The target is the DNA-binding domain of a LexA repressor from Paenibacillus, a member of the family that keeps bacterial DNA-damage response genes switched off. The binder is a nanobody of 122 residues. Numbering is sequential along each chain shown, not an antibody scheme.

Target sequence: MKPLSKRQYAALQAIIKLSEDHGYPPTVREIMKEIELTSSSTVQVLLDKLEAKGYIKREGKTPRALTVLIRA

Starting binder sequence: EVQLQASGGGLVQAGGSLRLSCAASGSLDDSWSRAWYRQSPGKERELVAKSKRGIIKYADSVKGRFTISNDAAKNTVDLQMNSLKPEDTAVYYCNALKIGFEDGPLGIEAVWGQGTQVTVSS

The predicted pose of the binder on its target:
């Protein structure tokens, strides 16, 4: 897989940790708080890059498609 | 497809015991964590107990009183609740979670059972 920036790696680890803590994938806002960012658009860009690099996949059909990460 | 069915809730007096059971309709290998969560009215759902590959975690409020276990013969994940207190009153939910990169991107698969009501009276 392609390498991650420090911030991209932090976002990925937050997704894993929050999913394990809660029992379901986190929202963008939950990720934002976990990695101490103040902008949801910044988190969305991080998620876009993670997806483009093949680390995550987002499904548009789910009720939480805008804020929730879904495995393939 | 894995489905979960929680049962065993009810009304019990403080100091009493209940055993919750979560039956799985599909196979859950050791890559799945199994957990019980609870939710009281007006509060967020909180973790009660979690088990993955023999590693068990409990909420501080239930340590020493609650025990999570697997019953392979019944294909269930059980929660034995002893020394119950009124503050344990909640809807209890079982959960199975699988996270990994086995086939490419990060996979997060979460399954939730229906809740079962536990009410502890003084």
């Amino acid at each position: 897989m392609k390498p991650l920036s420090k911030r991209q790696y932090a976002a990925l680890q937050a997704i894993i940790k929050l999913s394990e803590d809660h029992g379901y994938p986190p929202t963008v806002r939950e990720i934002m708080k976990e990695i101490e960012l103040t902008s949801s658009s910044t988190v969305q860009v991080l998620l876009d890059k993670l997806e483009a690099k093949g680390y995550i996949k987002r499904e548009g059909k789910t009720p939480r498609a805008l804020t929730v990460l879904i495995r393939a | 497809e894995v489905q979960l069915q929680a049962s065993g809730g009810g009304l019990v007096q403080a100091g009493g015991s209940l055993r919750l059971s979560c039956a799985a309709s599909g196979s859950l290998d050791d890559s799945w964590s199994r957990a019980w969560y609870r939710q009281s009215p007006g509060k967020e759902r909180e973790l009660v107990a979690k088990s993955k590959r023999g590693i068990i975690k409990y909420a501080d409020s239930v340590k020493g009183r609650f025990t999570i276990s697997n019953d392979a013969a019944k294909n269930t994940v059980d929660l034995q609740m002893n020394s119950l207190k009124p503050e344990d009153t909640a809807v209890y939910y079982c959960n199975a979670l699988k996270i990994g990169f086995e086939d490419g991107p990060l996979g997060i698969e979460a399954v939730w059972g229906q809740g079962t009501q536990v009410t502890v009276s003084s």

The site combines a helical stretch of the target, L12 to H22, with nearby loops that include G23, Y24, P25 and G54 to K57. It offers a greasy patch (L12, I15, I16, I56), two acidic residues (E20, D21) and exposed backbone around G23.

The starting binder meets this site mostly through CDR3. Its L106 sits against the target's I16 and I56 and pairs backbone to backbone with Y55, while F101 lies against L12 and Y55. The side chains of binder Y37, N95 and W112 hydrogen-bond to the target's backbone at G23, and K50 does the same at E20.

All the structures here are modelled, and every binding effect is a prediction drawn from them, not a measurement.

## Trial 1: A110Y

The mutation replaces a small CDR3 alanine that makes only slight contact with the target's G23 and Y24. The predicted binding call for A110Y against the target is a large gain, and the variant becomes the new parent sequence. Y110 now lies against Y24 and P25, although binder L97 loses its contact with G23 and I99 loses S19. A likely reason is that the aromatic ring offers far more surface to Y24 and P25 than a methyl group can.

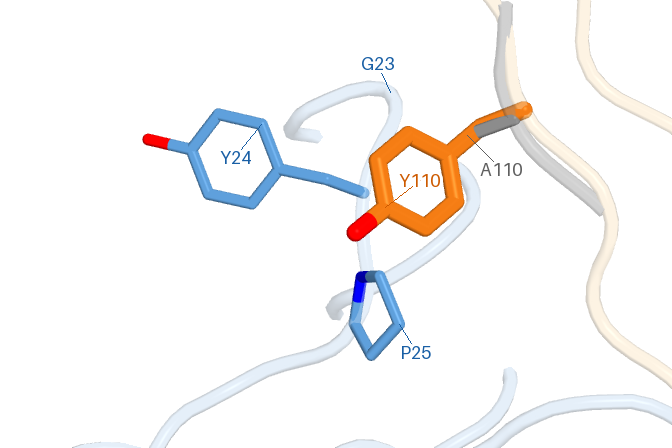
Close-up of A110Y, with the old side chain in gray, the new one in orange and the target's G23, Y24 and P25 in blue. The close-ups each come from a single predicted structure, whose polar contacts are dashed; the discussion ignores those that don't recur across predictions.

## Trial 2: F101T/Y110L

Both mutations are in CDR3. In the parent sequence, F101 rests on the target's L12 and I16, and Y110 on Y24 and P25. One would expect the F101T/Y110L variant, compared with the parent sequence, to bind the target much more weakly, so the parent stays. The model gives no reliable placement for the variant, hence no new contacts to read. Both changes remove an aromatic ring, which may cost nonpolar contact, but the pair does not show which matters more.

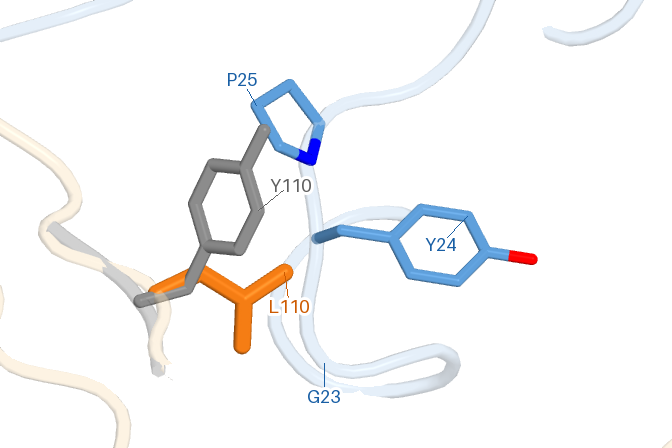
Close-up of Y110L, laid onto the earlier design's pose, with the target's G23, Y24 and P25.

## Trial 3: L106Q/E109T

L106 sits against the target's I16 and I56 and shares a backbone hydrogen bond with Y55; E109 lies against R71. The mutations put a polar glutamine at 106 and an uncharged threonine at 109. The modelled complex between the target and the L106Q/E109T variant binds far less tightly than the parent sequence, which is kept. No trustworthy pose emerges. Glutamine is probably a poor match for the greasy patch, though the loss of negative charge near R71 could also contribute.

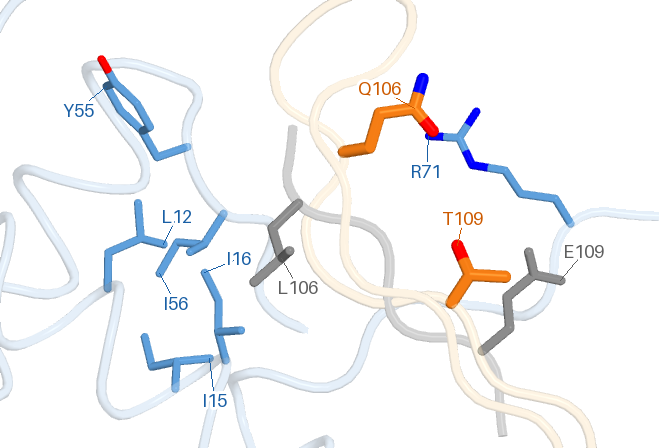
Close-up of L106Q and E109T, with the target's L12, I15, I16, Y55, I56 and R71.

## Trial 4: I99M

I99 in CDR3 lies against the target's I16 and E20. The mutation exchanges its branched side chain for methionine's longer, flexible one. As for I99M, the binder is predicted to end up binding much worse, and the parent sequence is unchanged. The variant's position on the target cannot be modelled with confidence. Both residues are nonpolar, so the inference is that shape matters here more than greasiness.

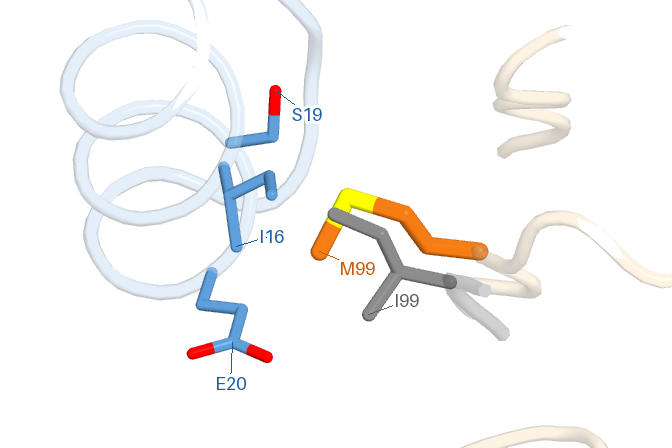
Close-up of I99M, with the target's I16, S19 and E20.

## Trial 5: P105V/G107V

P105 rests on the target's I56 and K57, whereas G107 has no lasting contact. Both become valine. The P105V/G107V form of the binder is predicted to grip the target more tightly, a plain gain, and it becomes the parent sequence. V105 keeps I56 but gives up K57, and V107 now reaches R71. Elsewhere, L97 regains G23, I99 regains S19 and L106 adds I15. Valine gives position 107 a nonpolar side chain that glycine lacks, which may help, but the two mutations are not separated.

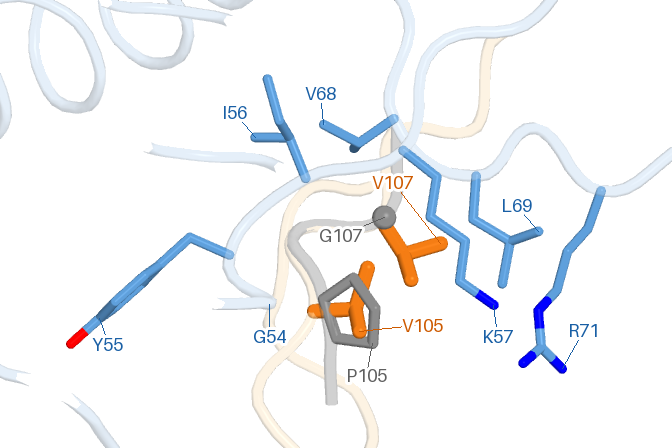
Close-up of P105V and G107V, with the target's G54, Y55, I56, K57, V68, L69 and R71.

## Trial 6: L106M/I108Y

In the new parent sequence, L106 touches the target's L12, I15, I16 and V68 and keeps its backbone hydrogen bond with Y55. I108 touches S19, P25 and V68 and has a backbone hydrogen bond with L69. The mutations bring in methionine and tyrosine. The predicted binding call for L106M/I108Y against the target is a large loss, and the parent stays. No dependable pose is available. The bulkier tyrosine may not fit where isoleucine did, but the fault could equally lie with methionine.

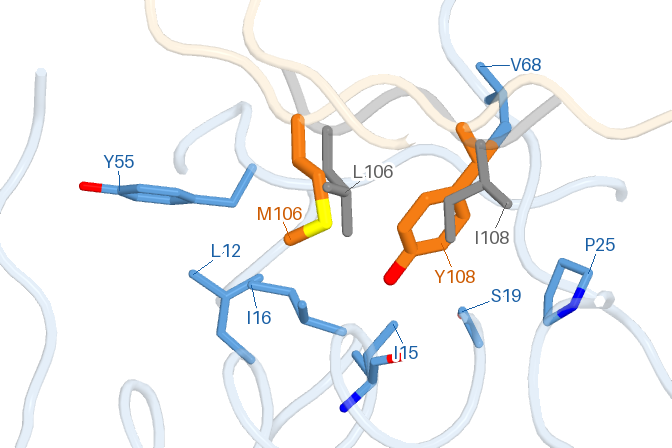
Close-up of L106M and I108Y, with the target's L12, I15, I16, S19, P25, Y55 and V68.

## Trial 7: G104E/L106W/Y110V

G104 only grazes the target's M1, G54 and Y55. L106 is buried among L12, I15, I16 and V68, with its backbone bonded to Y55, and Y110 covers Y24, P25 and I70. One would expect the G104E/L106W/Y110V variant, compared with the parent sequence, to bind the target much more weakly, so it is not carried forward. The model does not settle on a placement. Tryptophan is much larger than leucine and may crowd the greasy patch, but three mutations together leave the cause open.

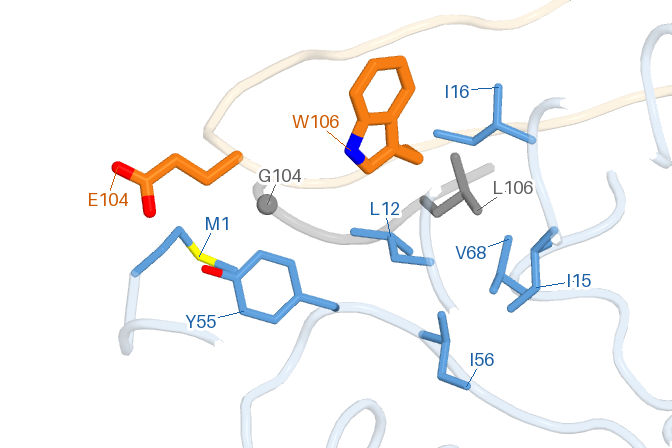
Close-up of L106W and G104E, laid onto the earlier design's pose, with the target's M1, L12, I15, I16, Y55, I56 and V68.

## Trial 8: D103N

D103 is a CDR3 residue with no lasting contact to the target. The mutation removes its negative charge and keeps nearly the same size. The modelled complex between the target and the D103N variant binds about as tightly as the parent sequence, which remains in place. N103 makes no lasting contact either, which fits a position that has little say in binding.

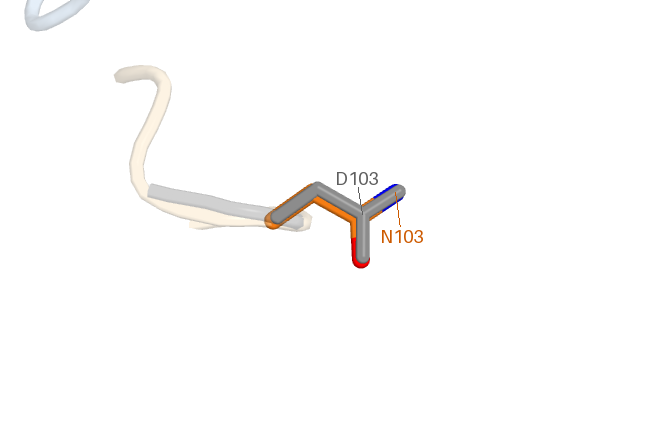
Close-up of D103N, where no target residue is close enough to be drawn.

## Trial 9: Y110A

This mutation, alone, returns position 110 to the alanine of the starting binder, now beside V105 and V107. Y110 lies against the target's Y24, P25 and I70. As for Y110A, the binder is predicted to end up binding worse, a plain loss, and the parent sequence keeps its tyrosine. A110 still touches Y24 but not P25 or I70, and V107 loses R71. The likely reason is the lost surface of the ring.

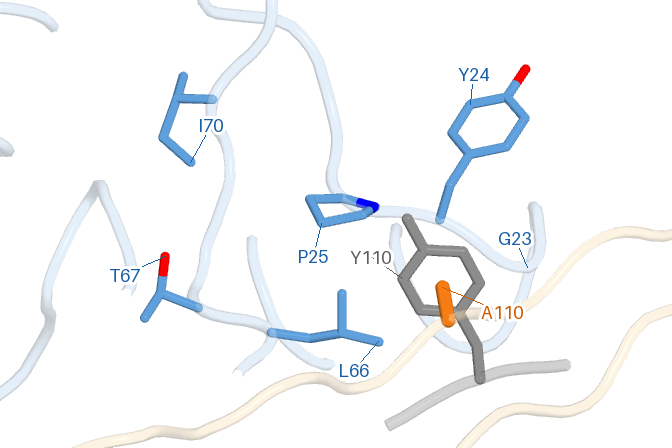
Close-up of Y110A, with the target's G23, Y24, P25, L66, T67 and I70.

## Trial 10: E102D/L106Y/Y110H

E102 forms a salt bridge with the target's R71, L106 fills the greasy patch and bonds to the Y55 backbone, and Y110 covers Y24, P25 and I70. The mutations shorten the acid, put a ring with a hydroxyl at 106 and place histidine at 110. The E102D/L106Y/Y110H form of the binder is predicted to grip the target far less tightly, and the parent sequence stands. Its pose is too uncertain to interpret. Tyrosine's polar hydroxyl may suit the patch poorly, but no single mutation can be blamed.

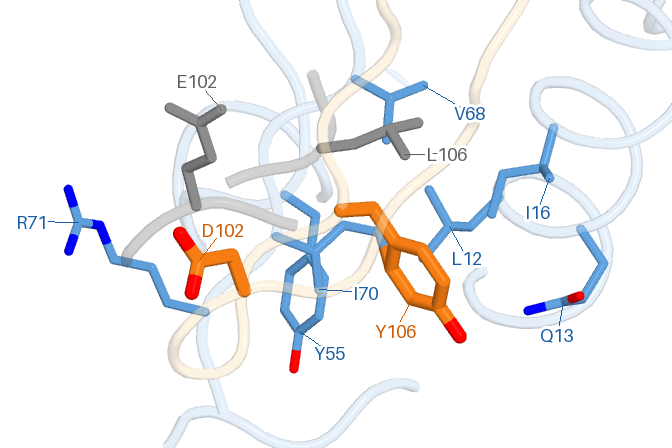
Close-up of L106Y and E102D, with the target's L12, Q13, I16, Y55, V68, I70 and R71.

## Trial 11: F101K/Y110R

F101 rests on the target's L12 and I16, and Y110 on Y24, P25 and I70. Both aromatic residues give way to long, positively charged ones. The predicted binding call for F101K/Y110R against the target is a large loss, with the parent sequence retained. No settled arrangement comes out of the modelling. A lysine facing L12 and I16 would put charge against nonpolar side chains, a plausible cost, though the arginine's share is unknown.

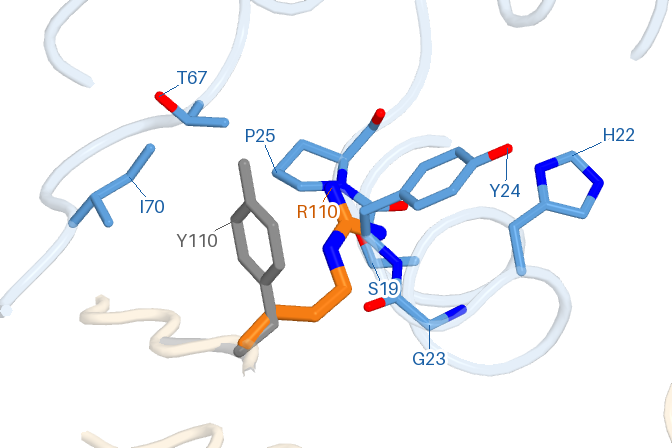
Close-up of Y110R, laid onto the earlier design's pose, with the target's S19, H22, G23, Y24, P25, T67 and I70.

## Trial 12: I55T/K57R/K98Y

I55 and K57 are in CDR2 and K98 is in CDR3; none has a lasting contact with the target. One would expect the I55T/K57R/K98Y variant, compared with the parent sequence, to bind the target more tightly, by a plain margin, and it becomes the new parent. R57 now forms a salt bridge with the target's D21, while T55 and Y98 still touch nothing lastingly. The new pairing of opposite charges is the only visible candidate for the gain, but the three mutations are never tested apart.

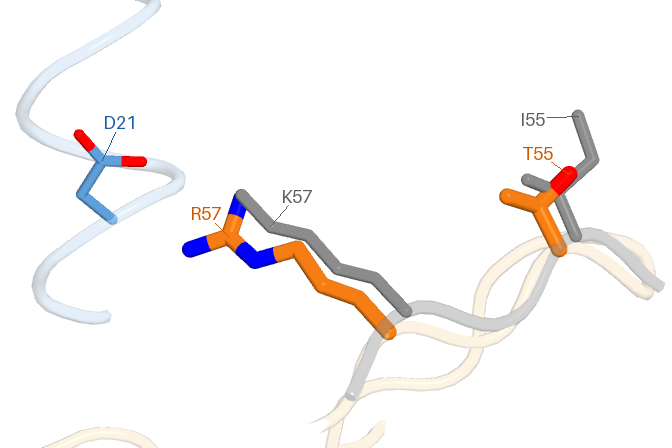
Close-up of K57R and I55T, with the target's D21.

## Trial 13: L97T/V107P

L97 lies against the target's E20 and G23. V107 has no lasting contact in this parent sequence. The mutations introduce a smaller, more polar threonine and a rigid proline. The modelled complex between the target and the L97T/V107P variant binds far less tightly than the parent sequence, which is kept. The prediction offers no firm pose. Proline may disturb the CDR3 backbone, but the lost bulk at 97 is an equally open explanation.

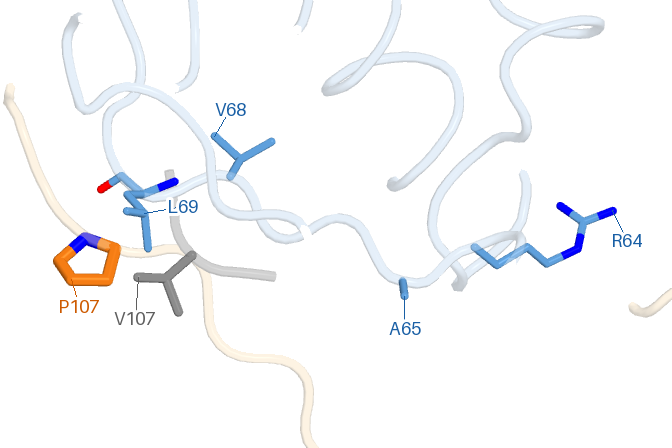
Close-up of V107P, with the target's R64, A65, V68 and L69.

## Trial 14: L97I

Here position 97 changes alone, from leucine to isoleucine, a residue of the same size but different branching. L97 touches the target's E20 and G23. As for L97I, the binder is predicted to end up binding much worse, and the parent sequence is unchanged. I97 touches the same two residues. Other contacts shift: Y37 loses its hydrogen bond to the D21 backbone, I99 loses S19 and L106 loses I15, while L106 gains V68, V107 gains L66 and Y110 gains a hydrogen bond to S19. These mixed changes do not fully explain so large a drop.

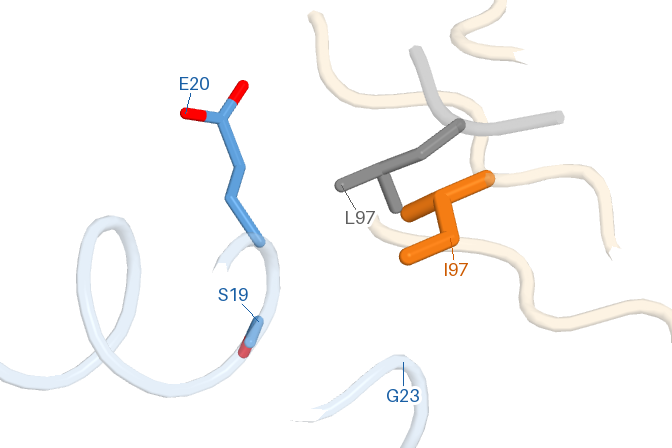
Close-up of L97I, with the target's S19, E20 and G23.

## Trial 15: L106F

L106 touches the target's L12, I15, I16 and I56, with a backbone hydrogen bond to Y55. Phenylalanine is also nonpolar, but bulkier and flat. The L106F form of the binder is predicted to grip the target far less tightly, so the leucine stays in the parent sequence. F106 keeps L12, I16 and the backbone bond and now lies against Y55, but it loses I15 and I56. I99 and I108 each lose S19, and F101 loses I16. The ring probably fits the patch less well than leucine.

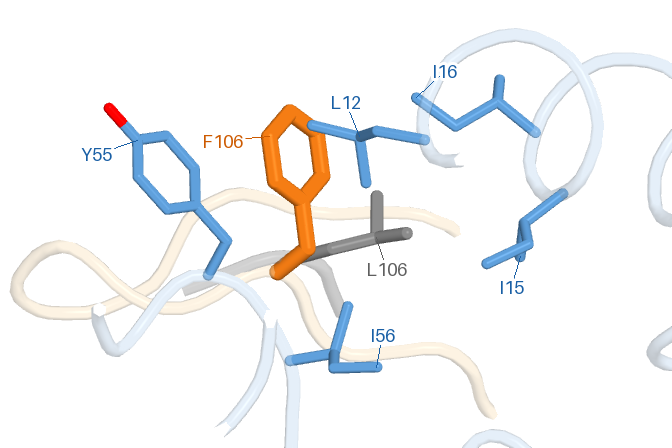
Close-up of L106F, with the target's L12, I15, I16, Y55 and I56.

## Trial 16: N95Q/V105N

The N95 side chain hydrogen-bonds to the target's backbone at G23, and V105 rests on I56. The mutations lengthen the first side chain and make the second polar. The predicted binding call for N95Q/V105N against the target is a large loss, and the parent sequence remains. The variant has no pose that can be relied on. Asparagine is likely a weaker partner for I56 than valine, but the longer side chain at 95 may matter as much.

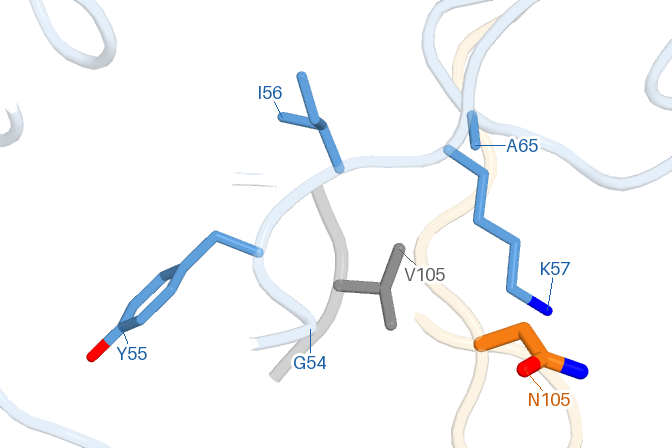
Close-up of V105N, laid onto the earlier design's pose, with the target's G54, Y55, I56, K57 and A65.

## Trial 17: V107R/Y110A

V107 has no lasting contact, and Y110 lies against the target's Y24 and P25. One would expect the V107R/Y110A variant, compared with the parent sequence, to bind the target much more weakly, and it is set aside. R107 lies against V68, and A110 touches Y24 but no longer P25. Losing the ring's surface probably accounts for part of the drop, as Y110A is also unfavorable alone; the arginine's own effect is not isolated.

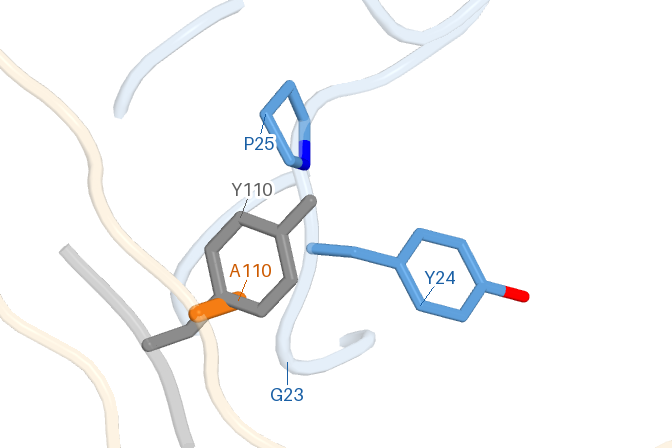
Close-up of Y110A, with the target's G23, Y24 and P25.

## Trial 18: L28I/L97V/Y110S

L28 in CDR1 has no lasting contact. L97 touches the target's E20 and G23, and Y110 touches Y24 and P25. All three become smaller or differently branched. The modelled complex between the target and the L28I/L97V/Y110S variant binds far less tightly than the parent sequence, which is again retained. No convincing pose is found. Serine is small and polar where a large ring had been, a plausible cost, though the other two mutations may share it.

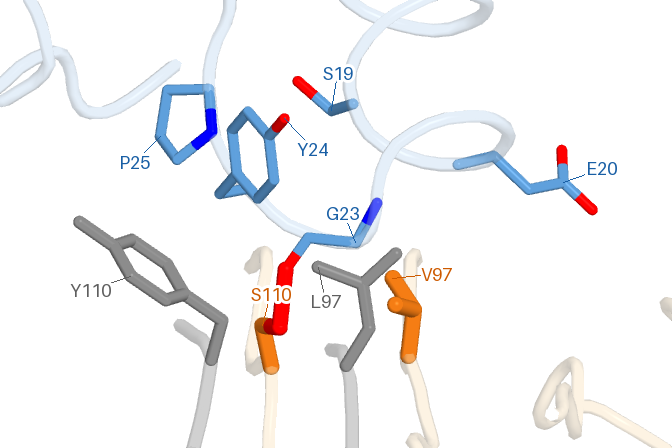
Close-up of Y110S and L97V, with the target's S19, E20, G23, Y24 and P25.

## The resulting design

The best design carries I55T, K57R, K98Y, P105V, G107V and A110Y, and is predicted to bind far more tightly than the starting binder.

Final binder sequence: EVQLQASGGGLVQAGGSLRLSCAASGSLDDSWSRAWYRQSPGKERELVAKSKRGTIRYADSVKGRFTISNDAAKNTVDLQMNSLKPEDTAVYYCNALYIGFEDGVLVIEYVWGQGTQVTVSS

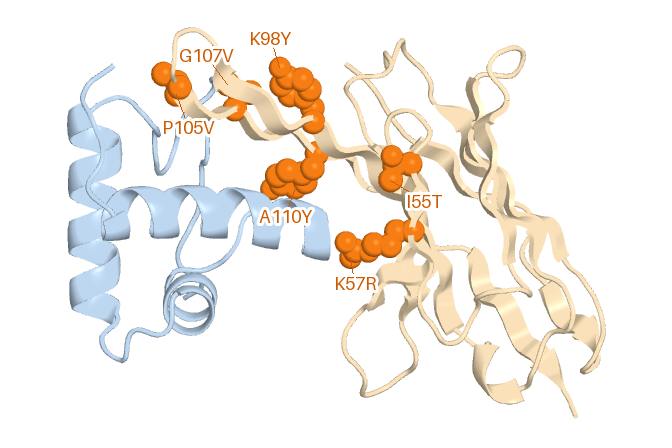
The whole final complex, with the target in pale blue, the binder in pale orange and the side chains that differ from the start as orange spheres.

## What this target wants from a binder

The predictions favor a nonpolar CDR3 core against the target's helix and the loop around I56. Position 106 is the center of it and calls for leucine: phenylalanine alone is much worse, and glutamine, methionine, tryptophan and tyrosine all fail in combinations. Shape also counts at 97 and 99, where leucine and isoleucine respectively are favored, and even close nonpolar substitutes, tested singly, bring large predicted losses.

Position 110 calls for tyrosine against Y24 and P25. Alanine alone is worse, and every other replacement appears in a losing combination. F101 also seems worth keeping, though its replacements were never tested alone.

Valines at 105 and 107 are favored as a pair; their separate worth is unknown. At the acidic edge, positive side chains suit the site: K50 bonds to the E20 backbone, K52 pairs with E20 and R57 with D21, though R57 arrived alongside two other mutations. The side chains of Y37, N95 and W112 hold the backbone near G23 and are best left alone.

What to avoid is polar or charged residues facing the greasy patch, extra bulk at 106, and a small side chain at 110. Position 103, away from the target, tolerates asparagine and offers little to gain from that change.